# Tuning a minibinder against a microsporidian MIP18 family-like protein

An arginine stood out at this site, a long, positively charged side chain beside a largely hydrophobic patch of helical residues. It belonged to the target, a MIP18 family-like domain-containing protein from Microsporidia, and the sequence used here may be just one domain of that protein.

Target sequence: MNENPIIQDINEPRIKLELKNNKLINITVDTIYELLRDIKDPEHPNTLEDLGIINKSGIKIGVIESSNIGEIESSVEKQDFLSNNDKNEMFLFKKGVSITDYGLPINYIDISFVPTIPHCSMAALIGLSIKRQLMKFVDEKYWIRVYIAAETHVNELALNKQLNDKDRVMAAFENEAIVDLIDMCLP

Starting minibinder, 68 residues: MSELRRRAEELLREVRRLGVKYYGEEFKLRFRIVEVLYRSGFLTDEDVIQFVESLEKERKEREEALSQ

Folding the sequences together gives this model.
């Protein structure tokens, strides 16, 4: 009989977040973790930190130079995010209209998380909550990708595609019912 | 409407009708979350079927524990 999830007794030290115009001044693994650690699991009276759903090893922050666009696909396993068409479109944007044009790097934040069980029906809501929190406090120049860690969920491929489909996520954030559910999870 | 969509819709109606008495106290919130995300197009028909399978597994385990 399974009564409760396993609660991790691994609490990272608290840090004070510094904001300017409601955005984090410093984007580091530590500041991103601090933003996410208090998000609540919708099924338990516990935070994502308490349940081990997120950890610092699942947070990657980096910069992709224009010459390294091909490496994006290999580092994330999310080729749907950065298809050849997307790379071509970004490259053309760099030549005249892109913010990353000719010497402007692509800044990214990748968040992988681990649902509490492989059949967790709430994984989508957790992913949306993480994305919502980051969009609120992280500068828009950052490319934010959120995904379920490989082999930790039965539907990870489908859910990860949806979590990083720009149109689908934007539609979700305009839906009052979904936003209400996310607000139940956000600190 | 596909066969899978029809099955998912039927399952949602049935578990909603059976409710908290049948699936336990946690059902109300879990169902609300799944229904909202499904109706908005963010969950697939397979996600719904999987949700119902999870509910049935938990129910059967609860009944088995009580009979022992």
């Amino acid at each position: 009989m399974n009564e409760n999830p396993i609660i991790q007794d691994i609490n990272e030290p608290r840090i004070k977040l510094e904001l300017k115009n409601n955005k984090l001044i410093n984007i580091t693994v530590d500041t991103i973790y601090e933003l996410l650690r208090d998000i609540k699991d919708p099924e338990h009276p516990n935070t994502l930190e308490d349940l081990g759903i997120i950890n610092k090893s699942g947070i990657k922050i980096g910069v992709i130079e224009s010459s390294n666009i091909g490496e994006i696909e290999s580092s994330v396993e999310k080729q749907d995010f950065l298809s050849n068409n997307d790379k071509n479109e970004m490259f053309l944007f760099k030549k005249g209209v892109s913010i990353t044009d000719y010497g402007l790097p692509i800044n990214y934040i990748d968040i992988s998380f681990v649902p509490t069980i492989p059949h967790c029906s709430m994984a989508a809501l957790i992913g949306l909550s993480i994305k919502r929190q980051l969009m609120k406090f992280v500068d828009e120049k950052y490319w934010i990708r959120v995904y379920i860690a490989a082999e930790t969920h039965v539907n990870e491929l489908a859910l990860n595609k949806q979590l990083n489909d720009k149109d689908r996520v934007m539609a979700a954030f305009e839906n009052e019912a979904i936003v209400d559910l996310i607000d139940m999870c956000l600190p | 409407m596909s066969e899978l969509r029809r099955r998912a819709e039927e399952l949602l109606r049935e578990v909603r009708r059976l409710g908290v008495k049948y699936y336990g106290e946690e059902f109300k919130l879990r169902f609300r979350i799944v229904e909202v995300l499904y109706r908005s197009g963010f969950l697939t028909d397979e996600d719904v079927i999987q949700f119902v399978e999870s509910l049935e597994k938990e129910r059967k385990e609860r009944e088995e524990a009580l009979s022992q």

All structures were predicted, and each effect on binding was a computed judgment of the modelled interface, never a measurement.

At the start, the binder's second helix laid Ile33, Val36 and Leu37 against a target surface that included Met122, Leu125, Ile178 and Leu181. Phe42, in the binder's following loop, sat against that arginine, target Arg168, while the third helix reached target Val154 and Asn155. Each trial was made on the best design so far, called the parent, and compared with it.

## 1. Val34Ile/Phe42Gln

Val34Ile/Phe42Gln was disfavored by the calculation. The binder's Phe42 had nestled among target Ala124, Leu128, Gln162, Leu163, Arg168 and Ala172. Glutamine hydrogen-bonded to the Arg168 backbone but kept only the packing against Ala172. On helix 2, Ile34 pressed on target Ser121 and Met122, which valine had only grazed. Losing the ring probably outweighed these gains, although the changes were not tested separately.

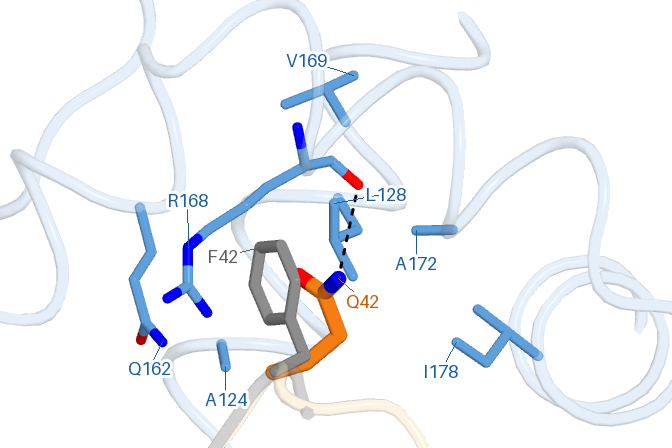
Phe42Gln near target Leu128, Arg168 and Ala172, with the old side chain in gray, the new one in orange and target residues in blue. The close-ups each come from a single predicted structure, whose polar contacts are dashed; some don't hold up in repeat predictions, and the text doesn't count them.

## 2. Gln50Glu

Gln50Glu left computed binding about where it was. This helix 3 position still rested on target Val154 and added a hydrogen bond to target Asn155, against which binder Asp47 now packed too. A polar contact often gains little over bonding to water, which may explain the flat result. The parent was kept.

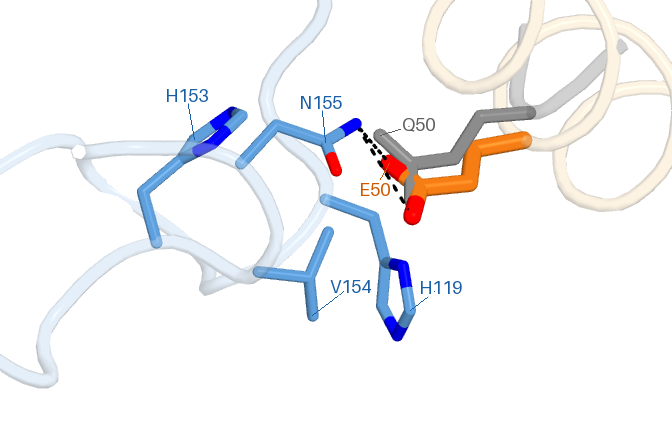
Gln50Glu beside target His153, Val154 and Asn155.

## 3. Leu29Phe/Gln50Met

With Leu29Phe/Gln50Met, computed binding went down. On helix 2, Phe29 kept leucine's contact with target Met184 and also reached target Pro42. Met50 touched target Asn155 as well as Val154, but binder Phe51 came away from target Ser121. The new side chains may have shifted the fit, though the contacts gave no clear reason for the drop.

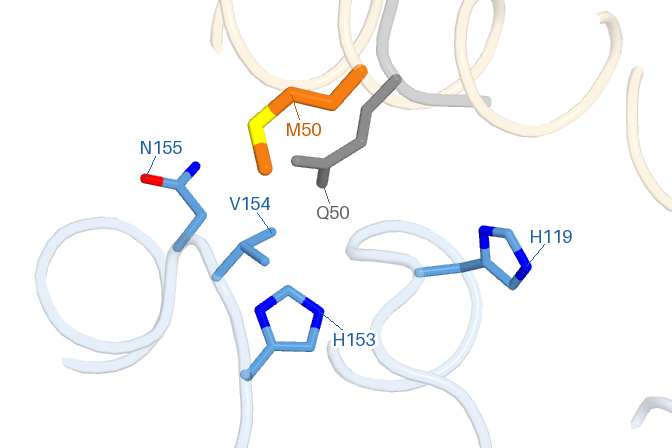
Gln50Met with target His119, Val154 and Asn155.

## 4. Leu37Phe/Leu55Thr

Leu37Phe/Leu55Thr was predicted to be helpful, and this design became the parent. On helix 2, Leu37 had leaned only on target Ile178, whereas phenylalanine also reached Ala124, Leu125 and Leu128. Position 55, on helix 3, went from no lasting contact to brushing target His119. Binder Phe42 lost target Ala172, and binder Phe51 lost target Ser121.

The likeliest explanation was that the broad ring covered hydrophobic surface beyond leucine's reach, although a contribution from Thr55 could not be excluded.

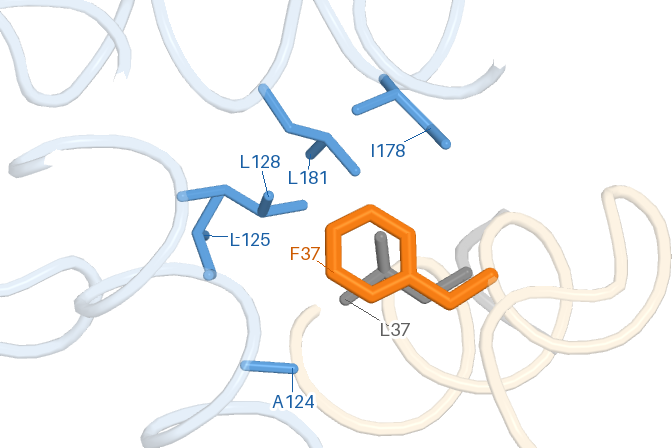
Leu37Phe among target Ala124, Leu125, Leu128 and Ile178.

## 5. Glu26Pro/Val36Leu

The calculation disfavored Glu26Pro/Val36Leu. Binder Val36 had fitted against target Ala177, Ile178 and Leu181, and leucine, despite being larger, lost Leu181. Pro26 gave up glutamate's faint contact with target Glu43. Proline also lacks a backbone amide hydrogen and could have disturbed helix 2, so either change might have been responsible.

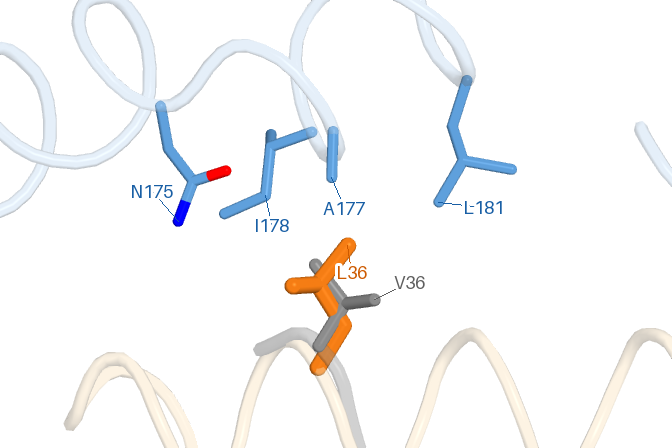
Val36Leu facing target Ala177, Ile178 and Leu181.

## 6. Asp47Glu

Asp47Glu lowered computed binding. From helix 3, aspartate had hydrogen-bonded to target Asn155, while glutamate merely lay against it. The charge was unchanged, so the extra methylene probably put the carboxylate out of position. New packing elsewhere, of binder Phe37 on target Leu181 and binder Phe42 on target Ala172, did not compensate.

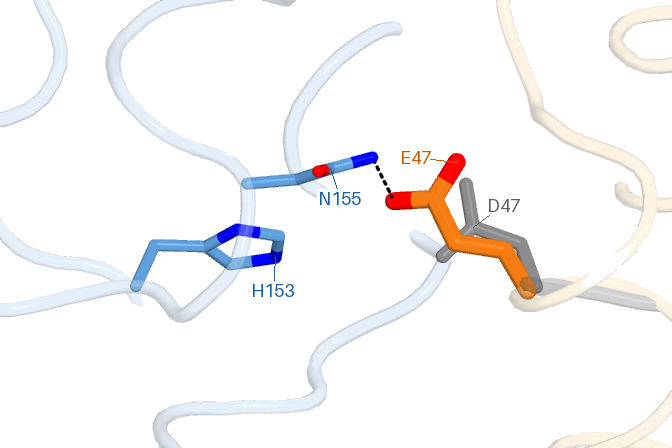
Asp47Glu near target His153 and Asn155, with the old binder laid onto the new pose.

## 7. Arg30Leu/Gln50Asp

Arg30Leu/Gln50Asp was predicted to be harmful. Arg30, on helix 2, had lain against target Glu43 and Met122 and formed a salt bridge with the glutamate. Leucine touched target His119 and Met122 but had no charge to offer. Asp50 retained only a light touch on target Asn155, where glutamine had also skimmed Pro118, His153 and Val154. Binder Leu43 gained contact with target Ser121. The lost salt bridge was a plausible cause, but its effect was not isolated.

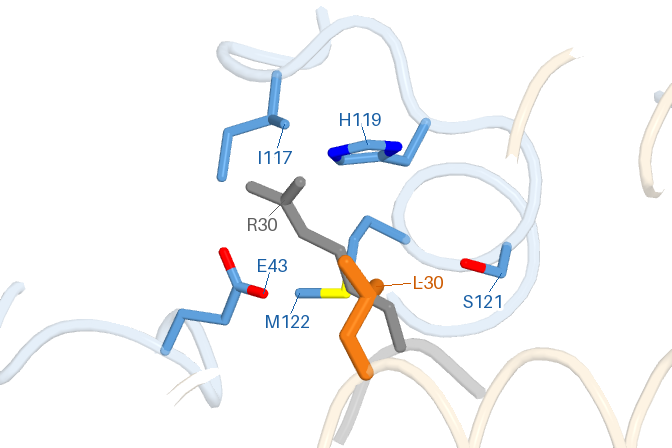
Arg30Leu with target Glu43, His119 and Met122.

## 8. Arg32Asp/Gln50Lys

Computed binding fell with Arg32Asp/Gln50Lys. Arg32, on helix 2, had rested on target Leu181, while aspartate made no persistent contact. Lys50 only brushed target Asn155, losing glutamine's other glancing contacts. Arginine's long carbon stem can serve as a hydrophobic surface, so shortening it may have mattered, as may the altered charge at either position.

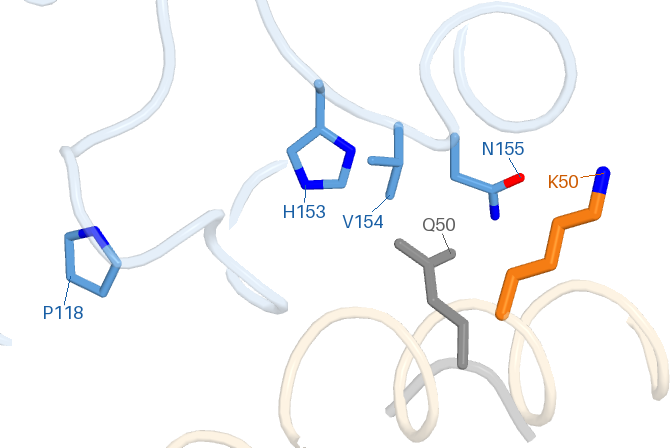
Gln50Lys near target Pro118, His153, Val154 and Asn155.

## 9. Phe42Tyr

Phe42Tyr was predicted to be harmless but brought no clear gain, so it was not carried forward. Tyrosine kept the ring's contacts with target Ala124, Leu128 and Gln162, and traded packing on Leu163 and Arg168 for Ala172. Binder Ser40 gained a backbone hydrogen bond to target Arg168, while binder Leu29 and Phe37 picked up target Met184 and Leu181, respectively. The pocket apparently accepted a hydroxyl with the ring preserved.

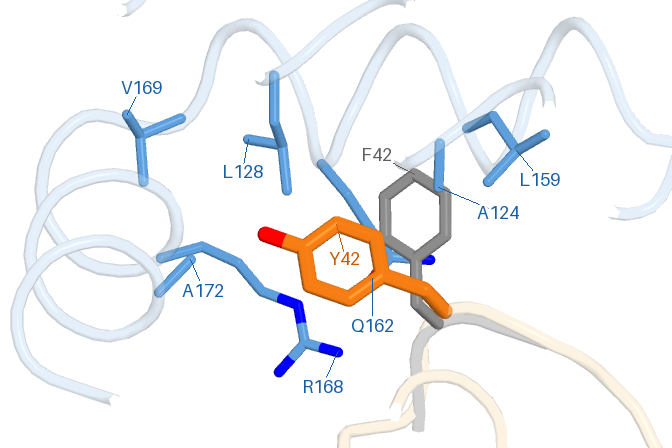
Phe42Tyr among target Leu128, Gln162, Arg168 and Ala172, with the old binder laid onto the new pose.

## 10. Glu58Lys

Glu58Lys made little difference to computed binding, and the parent stayed. On helix 3, Glu58 had touched and hydrogen-bonded to target His119, whereas lysine found no regular partner. Elsewhere, binder Ser40 gained a backbone hydrogen bond to target Arg168, and binder Leu29 met target Met184. Binder Arg30 stopped packing against target Glu43, and binder Phe42 exchanged target Leu163 for Ala172. Either the histidine contact was worth little or these shifts offset its loss.

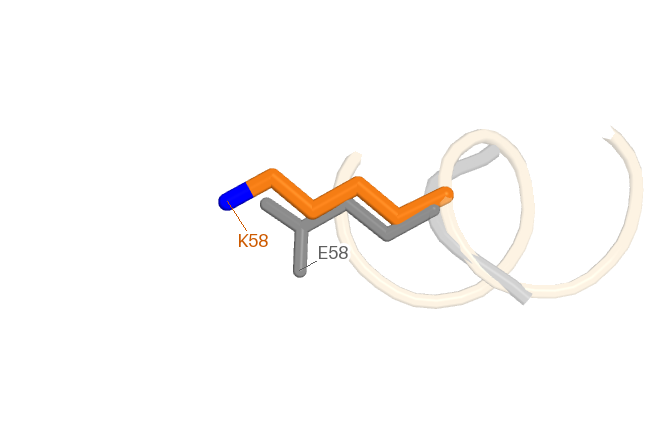
Glu58Lys, with no target residue close enough to be drawn.

## 11. Arg32Val/Phe42Leu

Arg32Val/Phe42Leu was strongly disfavored by the calculation. The variant could not be placed reliably on the target, so its contacts were unknown. In the parent, Arg32 had covered target Leu181 and Phe42 had occupied the pocket around target Leu128 and Arg168. Both replacements were hydrophobic but smaller, suggesting that greasiness could not replace reach and shape at one or both positions.

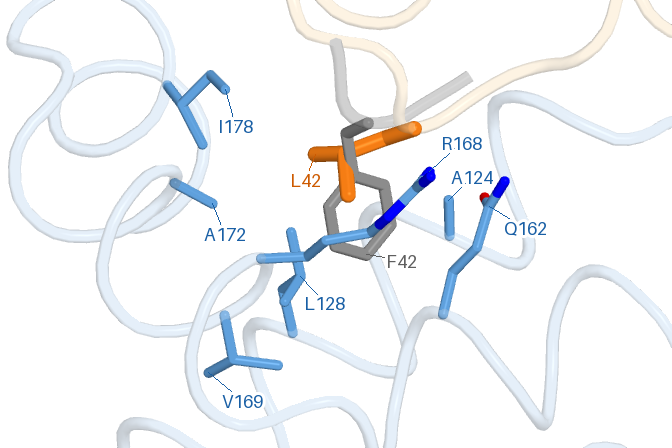
Phe42Leu with target Ala124, Leu128, Gln162 and Arg168.

## 12. Leu43Phe/Glu61Ile

Leu43Phe/Glu61Ile raised computed binding, and both changes entered the parent. In the binder's loop, Leu43 had only skimmed target Cys120, Ala124 and Leu159, while phenylalanine settled onto Ser121 and Ala124. Position 61, on helix 3, had no sustained target contact before or after.

Binder Phe42 gained a backbone hydrogen bond to target Arg168 and swapped Leu163 for Ala172. Binder Leu29 reached target Glu43, while binder Arg32 left target Leu181. The contacts suggested that the new ring seated the loop better, though Ile61 might have acted indirectly.

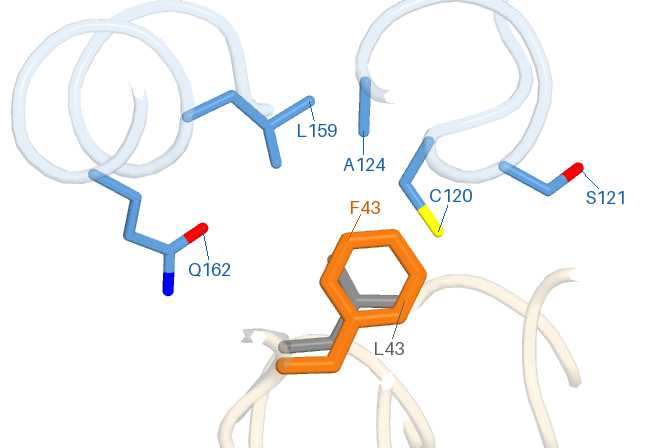
Leu43Phe beside target Cys120, Ser121 and Ala124.

## 13. Glu26Asp/Phe42Arg

Glu26Asp/Phe42Arg sent computed binding sharply down, leaving no trustworthy model of the complex. Binder Glu26 had hardly touched target Glu43, but Phe42 had engaged target Leu128, Gln162, Arg168, Val169 and Ala172. An arginine there would bring positive charge into a partly hydrophobic pocket beside the target's own arginine. That seemed the likelier problem, although aspartate is also a poorer helix former than glutamate.

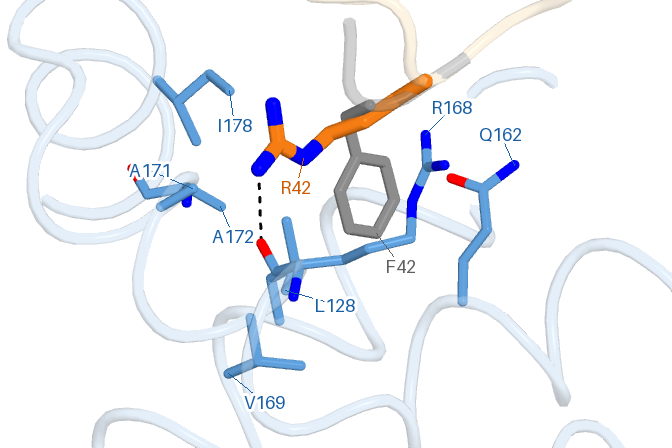
Phe42Arg with target Leu128, Arg168, Val169 and Ala172.

## 14. Lys28Glu

Lys28Glu was predicted to be harmful. Neither side chain at this helix 2 position made lasting contact with the target, so the contacts did not explain the result. Reversing the charge may have affected the binder's own helices or longer-range electrostatics.

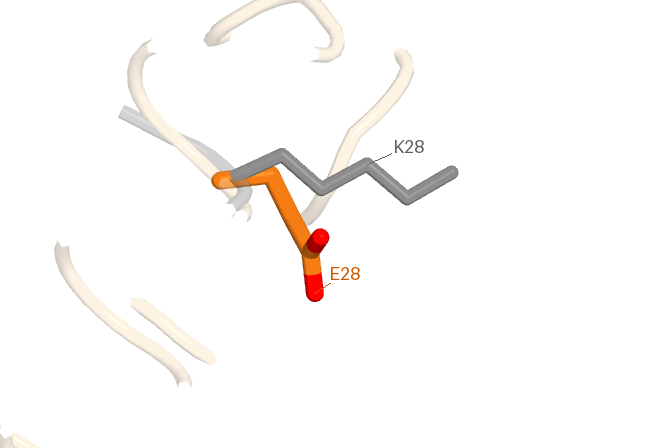
Lys28Glu, with no target residue near enough to appear.

## 15. Phe42Tyr

Phe42Tyr, made on the current parent, was favored by the calculation and carried forward. Tyrosine kept the packing against target Leu128, Gln162, Arg168 and Ala172 and the backbone hydrogen bond to Arg168, while dropping Val169. Binder Arg32 regained target Leu181.

The same change had been neutral in trial 9, before Leu43Phe/Glu61Ile. Perhaps the neighboring Phe43 held the loop in a way that suited tyrosine. No hydrogen bond from the hydroxyl to the target was evident, so the source of the gain remained uncertain.

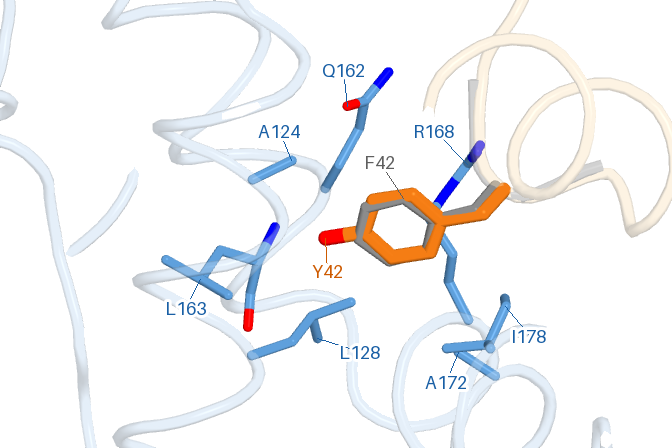
Phe42Tyr among target Leu128, Gln162, Arg168 and Ala172.

## 16. Val36Glu

Computed binding went down with Val36Glu. Glutamate still touched target Ala177 and Leu181 but lost Ile178. Binder Phe37, Ser40 and Gln50 also came away from target Leu181, Ile178 and Asn155, respectively. A carboxylate is costly to bury against nonpolar side chains, and it probably loosened the surrounding interface.

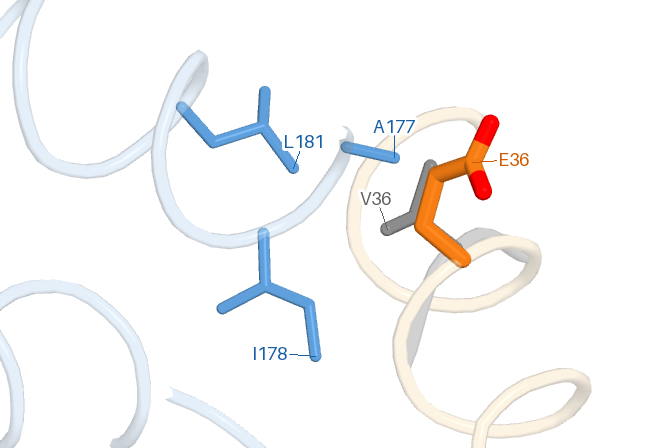
Val36Glu facing target Ala177, Ile178 and Leu181.

## 17. Arg30Gln/Val36Phe

Arg30Gln/Val36Phe was predicted to be very harmful, and no dependable bound arrangement emerged. In the parent, Arg30 had formed a salt bridge with target Glu43 and a hydrogen bond to target His119, while Val36 had fitted against target Ala177, Ile178 and Leu181. Glutamine removed the charge, and phenylalanine may have been too bulky for valine's place. Their effects could not be separated.

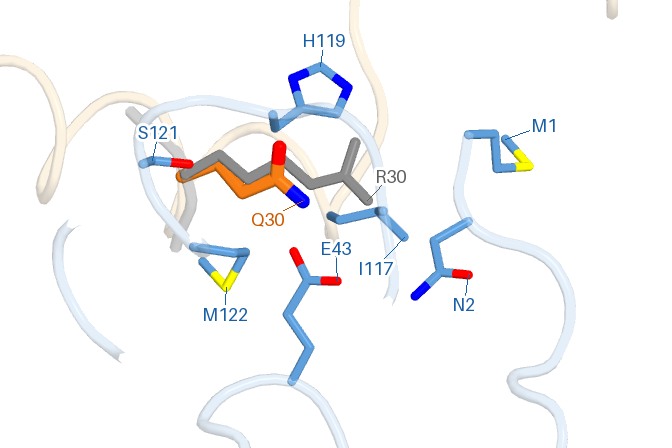
Arg30Gln near target Glu43, His119 and Met122, with the variant laid onto the parent's pose.

## The best design

The best design came from trial 15 and carried Leu37Phe/Phe42Tyr/Leu43Phe/Leu55Thr/Glu61Ile. The calculation strongly favored it over the start, and its interface was predicted with confidence.

Final sequence: MSELRRRAEELLREVRRLGVKYYGEEFKLRFRIVEVFYRSGYFTDEDVIQFVESTEKERKIREEALSQ

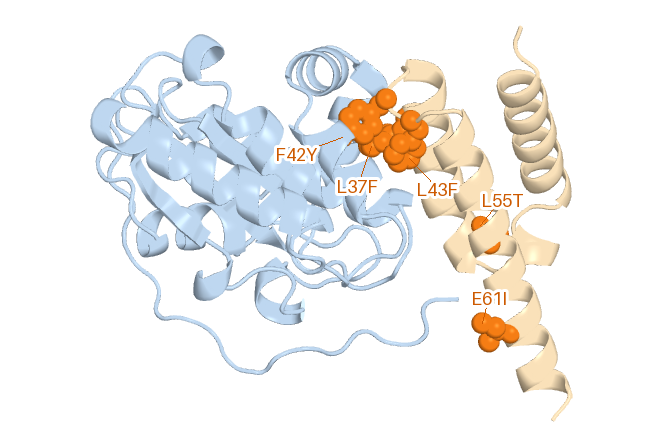
The whole final complex, with the target in pale blue, the binder in pale orange and side chains that differ from the start as orange spheres.

## What this target wanted from a binder

The predictions favored an aromatic cluster on helix 2 and the following loop. Binder Phe37 spanned the target's hydrophobic patch from Ala124 to Leu181, Tyr42 lay against target Leu128 and Arg168, and Phe43 covered target Cys120, Ser121 and Ala124. Both phenylalanines arrived alongside other changes, so their value was inferred from contacts, and tyrosine outperformed phenylalanine at position 42 only in the later parent.

Beside that cluster, the favored designs kept a hydrophobic Ile33, which was never varied, and a compact Val36. Around the edge, they kept a positive Arg30 facing target Glu43, a long Arg32 near target Leu181 and a short Asp47, whose hydrogen-bond partner in the final model was target Gln162. Binder Gly41 and Tyr42 made backbone hydrogen bonds to target Arg168. Binder position 50 tolerated glutamate and position 58 tolerated lysine, without predicted benefit.

The calculations argued against lengthening Asp47, reversing the charge of Lys28 or putting an acid at position 36. Every variant that removed the ring at 42, enlarged Val36, or replaced Arg30 or Arg32 was also disfavored, though most of these carried a second change.